The starting design is a 118-residue nanobody modelled against a RelE/ParE family toxin from a type II toxin-antitoxin system of the Bacteroidota/Chlorobiota group.

Target sequence: MDKRERKEVNVSAAFNEDIAEVYAYGEELFGRVAAKSFVSDIYSRIWNLDIEWRLHPECRHLPTKDKRYRNIILGNYLIIYRIKKVRILVLRILHEVKQRNRETEKQRNREN

Starting design: EVQLVESGGGLVQPGGSLTLSCAASGSDFSLSVMAWYRQAPGKKRELVAGISTTGDTEYMDSVKGRFTISRDNAKNSVYLQMNSLRAEDTAVYYCAAFLPSAGFNEYWGQGTLVTVSS

Numbering runs sequentially along each chain, without an antibody scheme. The nanobody sits on a mostly helical surface, with its CDR1 against target Val33 and Ala34 and its CDR2 along target Gly31 to Val33. Its CDR3 covers a patch that includes target Tyr25, Phe30, Phe38 and Tyr77. Every structure, gain, loss and tie described here is computed, not measured.

Is the design better, worse or tied with p.Ser52Val, which replaces a CDR2 serine that grazes target Val33 and Ser37? Worse than the start, by prediction. No reliable pose emerges, and a branched, nonpolar side chain may suit this edge less well than a small polar one.

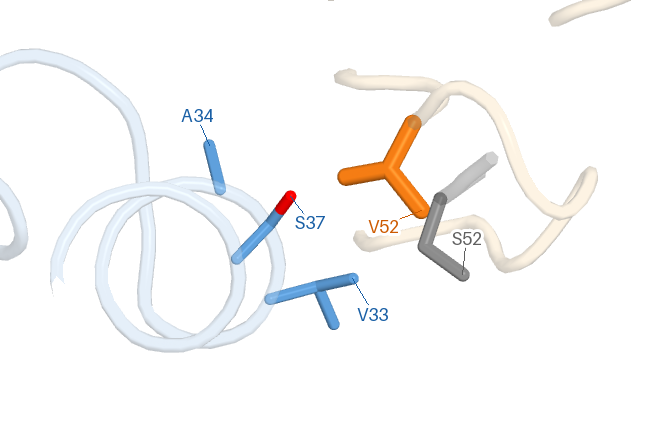
Binder p.Ser52Val is shown with the old side chain gray, the new one orange, and target Val33, Ala34 and Ser37 blue. Here and below, any dashes link polar atoms that lie close in one sampled model; a bond that most other predictions lack is treated as absent in the text.

Would p.Ile51Trp, at a CDR2 residue in faint contact with target Val33, mature affinity? No, it is predicted to erode it. The binder's placement becomes uncertain, perhaps because the bulky indole disturbs the base of CDR2.

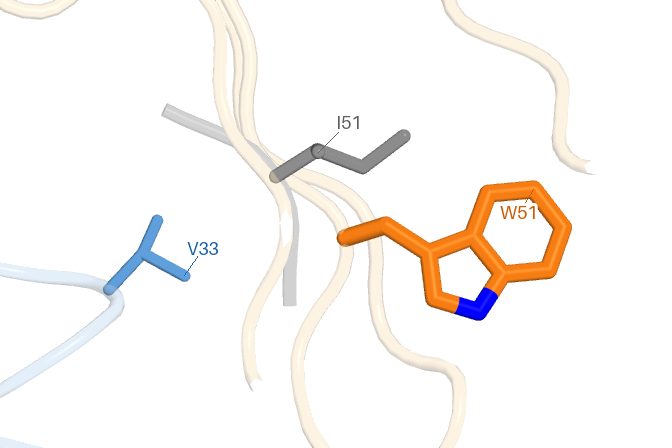
Binder p.Ile51Trp is shown with target Val33.

What happens to binding with p.Asn105Trp, where the CDR3 asparagine hydrogen-bonds to target Asn76? It is expected to go down. The design has no dependable pose, and exchanging a compact amide for a large ring plausibly costs that bond.

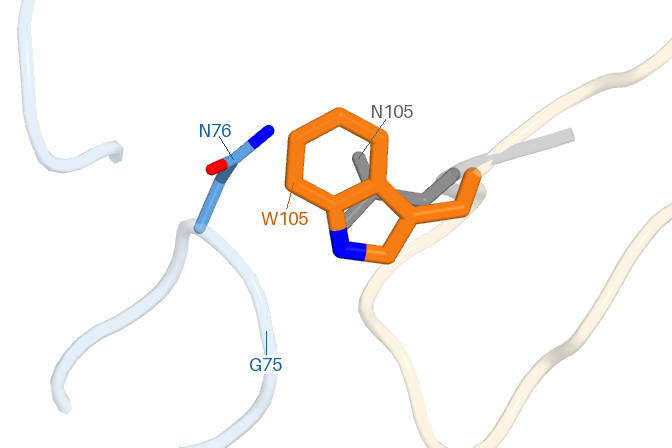
Binder p.Asn105Trp appears with target Gly75 and Asn76.

Is binding worse or better with p.Phe98Trp, which enlarges a CDR3 ring resting on target Phe30 and Ala34? Worse, as modelled. The new contacts cannot be assigned with confidence, but the space may be too tight for a double ring.

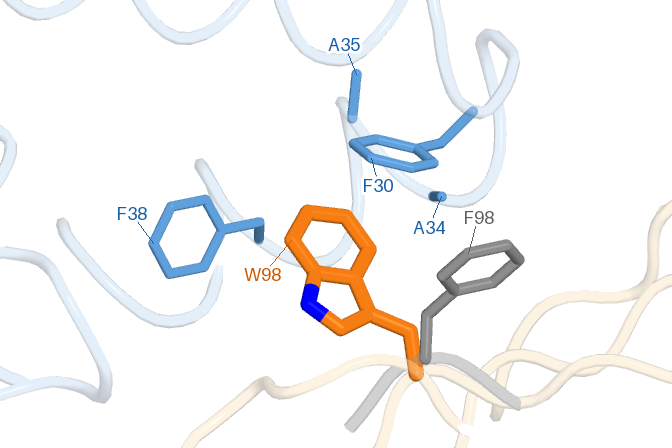
Binder p.Phe98Trp is laid onto the earlier pose, with target Phe30, Ala34, Ala35 and Phe38.

What does p.Phe98Tyr, adding only a hydroxyl to that same ring beside target Phe30 and Ala34, do to affinity? It reduces predicted affinity, so the starting design remains the parent sequence. The pose is again doubtful, suggesting that even a small extension fits poorly here.

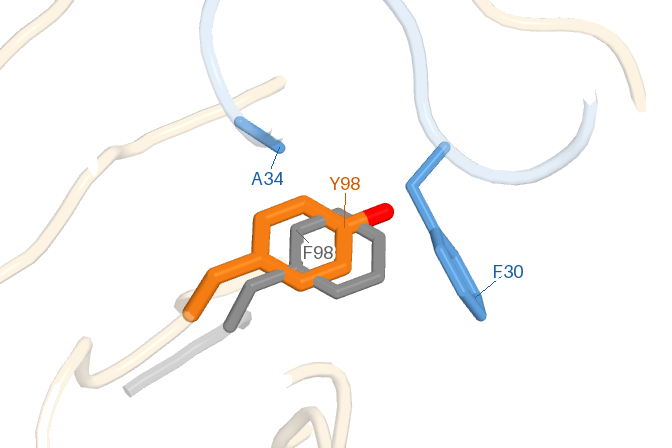
Binder p.Phe98Tyr is shown with target Phe30 and Ala34.

How does p.Val33Tyr rank, given that the binder's CDR1 valine lies against the target's Val33 and Ala34? It is predicted to be worse. No convincing complex forms, possibly because tyrosine is too long to sit so near the target helix.

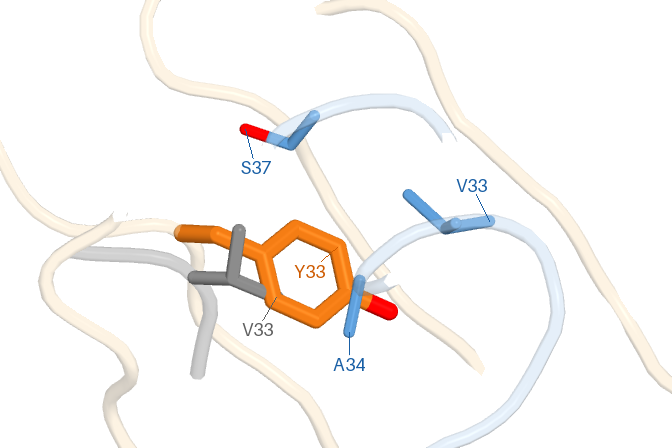
Binder p.Val33Tyr appears with target Val33, Ala34 and Ser37.

Would affinity mature with p.Phe104Tyr, at a CDR3 ring nestled among target Tyr25, Gly26, Phe30, Ala35, Phe38 and Tyr77? Yes, predicted affinity improves, and this design becomes the parent sequence. Tyrosine keeps those contacts, reaches target Val22 and hydrogen-bonds to its backbone. The hydroxyl probably helps by finding a polar partner within a largely hydrophobic pocket.

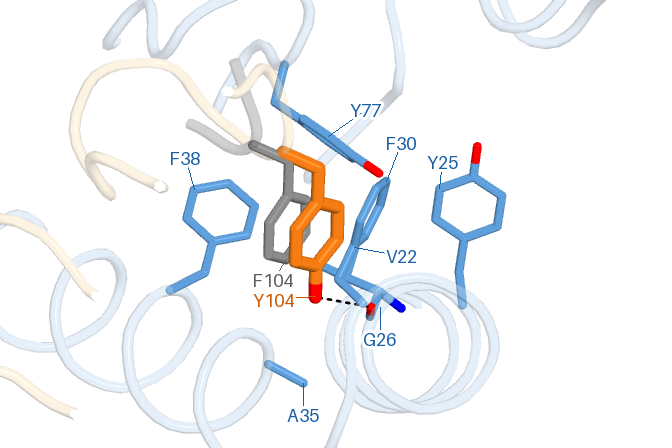
Binder p.Phe104Tyr, with the old binder laid onto the new pose, is shown among target Val22, Tyr25, Phe30, Phe38 and Tyr77.

What happens to binding with p.Ala102Gln, where the CDR3 alanine only brushes target Leu74 and Gly75? It is expected to go up, and Gln102 joins Tyr104 in the parent sequence. Glutamine touches the same residues just as lightly, while binder Val33 loses its packing against target Val33. These contacts do not explain the gain.

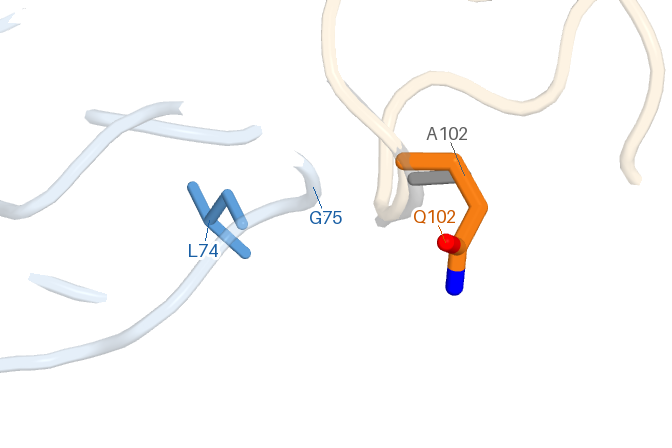
Binder p.Ala102Gln is shown with target Leu74 and Gly75.

Is binding worse or better with p.Gly103Val, at a CDR3 glycine that skims target Phe38, Leu74, Gly75 and Tyr77? Far worse, by prediction. The design lacks a trustworthy pose. There may be no room for valine, or the loop may need backbone angles that favor glycine.

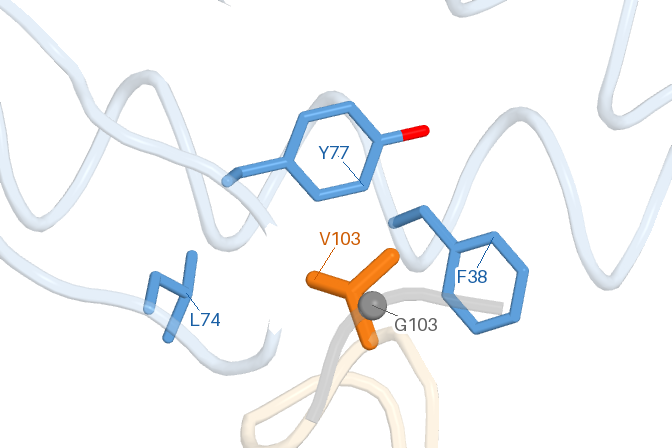
Binder p.Gly103Val appears with target Phe38, Leu74 and Tyr77.

What does p.Tyr104Ile do to affinity, replacing the ring that fills the target's aromatic pocket and bonds to its Val22 backbone? It sharply reduces predicted affinity. No clear binding arrangement remains. The shorter, branched isoleucine has no hydroxyl for that bond and probably leaves much of the pocket empty.

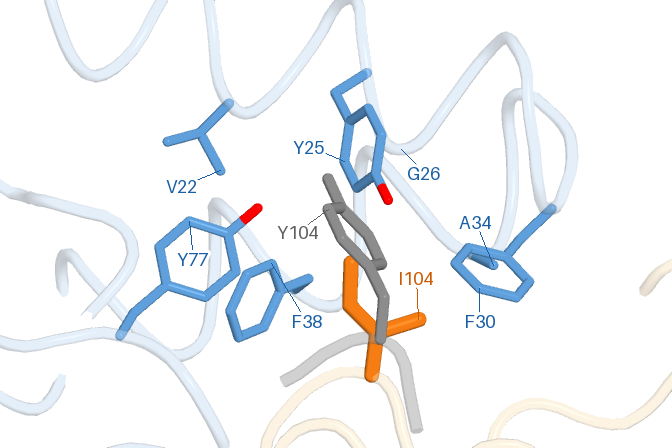
Binder p.Tyr104Ile is shown among target Val22, Tyr25, Phe30, Phe38 and Tyr77.

Is p.Gly103Leu, at the glycine lightly touching target Phe38, Leu74, Gly75 and Tyr77, better, worse or a tie? Far worse, as computed. The pose is unreliable, and moving the branch point farther from the backbone than in valine apparently brings no rescue.

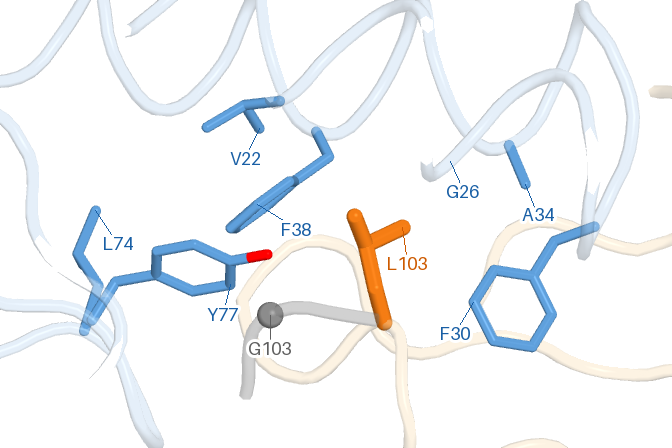
Binder p.Gly103Leu appears with target Val22, Phe30, Phe38, Leu74 and Tyr77.

Would p.Gly103Ile, at the same glycine bordering target Phe38 and Tyr77, count as affinity maturation? No, predicted affinity erodes severely. The binder cannot be placed with confidence, which fits either crowding or a strained CDR3 backbone.

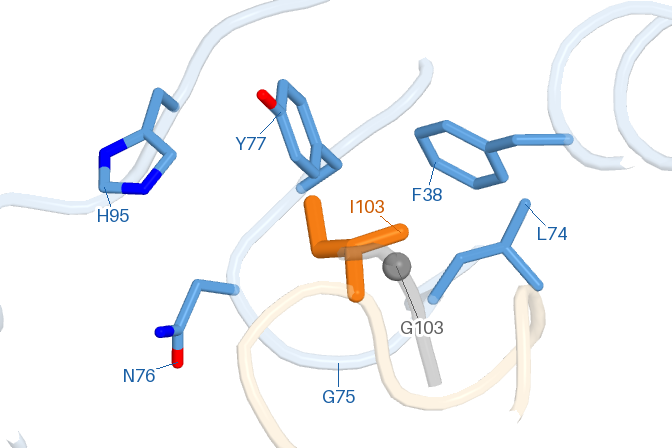
Binder p.Gly103Ile is laid onto the earlier pose, with target Phe38, Leu74, Gly75, Asn76, Tyr77 and His95.

What happens to binding with p.Phe98Trp in the current parent sequence, where binder Phe98 has no consistent target contact? It is expected to fall steeply. The complex is again poorly defined, so Tyr104 and Gln102 do not seem to make room for the larger ring, which might disrupt the packing of CDR3 itself.

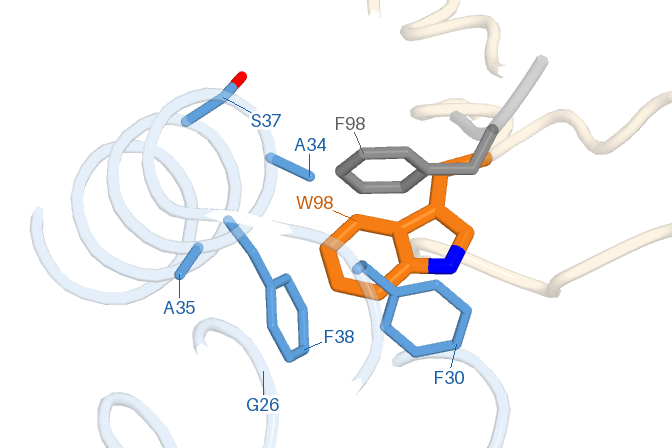
Binder p.Phe98Trp is shown with target Gly26, Phe30, Ala34, Ala35, Ser37 and Phe38.

Is binding worse or better with p.Glu58Leu, where the CDR2 glutamate lies along target Gly31 to Val33 and hydrogen-bonds to the backbone of Arg32 and Val33? Far worse, as modelled. No credible pose is found. A carboxylate suits the exposed backbone NH groups at the start of a helix, and leucine's inability to bond with them is the likely cost.

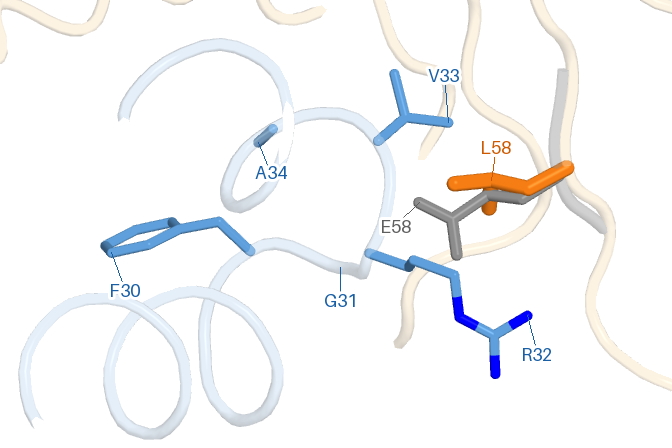
Binder p.Glu58Leu is laid onto the earlier pose, with target Phe30 through Ala34.

What does p.Gly103Trp do to affinity, putting an aromatic ring where glycine just reaches target Phe38, Leu74, Gly75 and Tyr77? It greatly reduces predicted affinity. The placement is uncertain, and any appeal of aromatic neighbors is probably outweighed by limited space or altered loop shape.

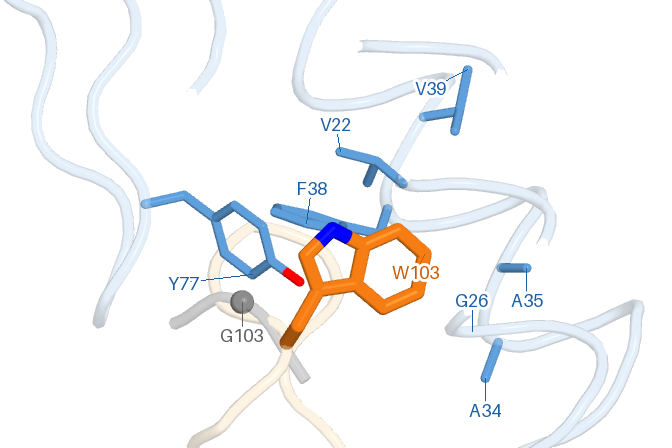
Binder p.Gly103Trp is laid onto the earlier pose, with target Val22, Gly26, Ala35, Phe38, Val39 and Tyr77.

How does p.Glu106Pro rank, replacing a CDR3 glutamate that leans on target Phe30? It is predicted to be better, and Pro106 enters the parent sequence. Proline keeps that contact, while binder framework residue Tyr37 now packs against target Phe30 and hydrogen-bonds to its backbone. Binder Val33 regains target Val33, though binder Pro100 loses its contacts with target Ser37 and Asp41. Proline may steady the loop while giving the phenyl ring a less polar neighbor.

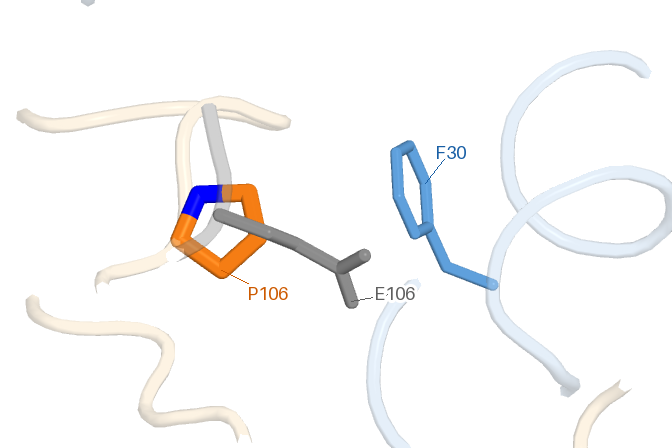
Binder p.Glu106Pro appears with target Phe30.

Would p.Phe98His mature affinity, now that the binder's phenylalanine again rests on target Phe30 and Ala34? No, predicted affinity stays about flat, and the parent sequence keeps Phe98. Histidine holds both contacts. Binder Pro100 regains target Asp41, while binder Tyr37 stops packing against target Phe30. Alongside tyrosine and tryptophan, this suggests that ring size matters more here than polarity.

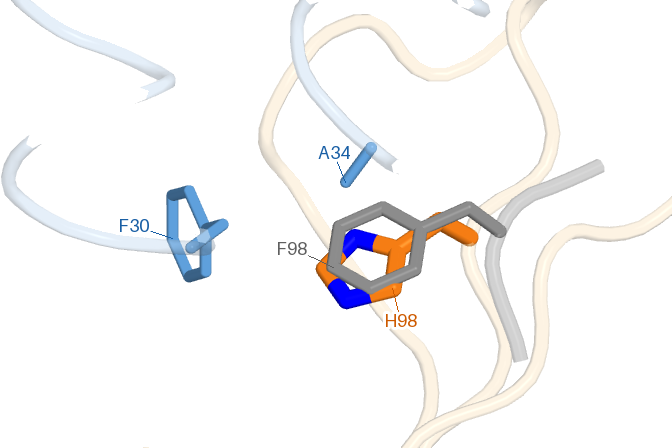
Binder p.Phe98His is shown with target Phe30 and Ala34.

Which design comes out best overall? It is p.Ala102Gln + p.Phe104Tyr + p.Glu106Pro, which is predicted to be far better than the start and has a confidently modelled interface.

Final design: EVQLVESGGGLVQPGGSLTLSCAASGSDFSLSVMAWYRQAPGKKRELVAGISTTGDTEYMDSVKGRFTISRDNAKNSVYLQMNSLRAEDTAVYYCAAFLPSQGYNPYWGQGTLVTVSS

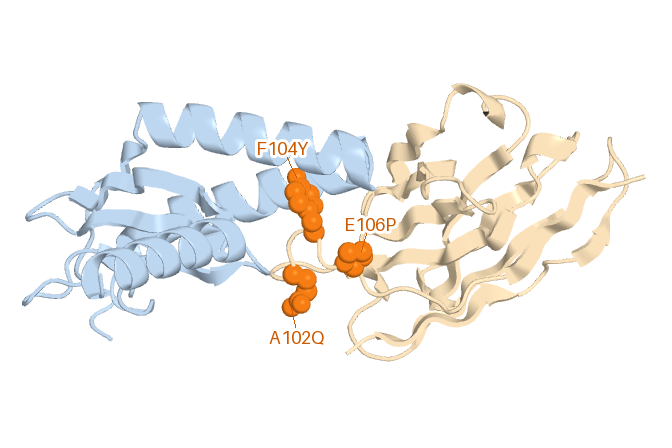
The whole final complex shows the target in pale blue and the binder in pale orange, with the side chains of binder Gln102, Tyr104 and Pro106 as orange spheres.

What does this target want from a binder? The predictions favor hydrophobic packing combined with hydrogen bonds to the target's backbone. Binder Tyr104 supplies both, filling the aromatic pocket and reaching target Val22, while binder Glu58 offers a carboxylate to the backbone of target Arg32 and Val33. Around target Phe30, the favored binder has proline at 106, a compact ring such as phenylalanine or histidine at 98, and support from Tyr37. Binder Gln102 helps for reasons that remain unclear. Binder Ser101 hydrogen-bonds to target Asp41, Arg45 and Gly75 in the final model, though no substitution tests its importance.

What should the binder avoid? The predictions favor keeping Gly103, where valine, leucine, isoleucine and tryptophan all fare far worse. They also weigh against larger rings at 98, aliphatic replacements for Glu58 or Tyr104, and the bulkier residues tried in place of binder Val33, Ile51, Ser52 and Asn105.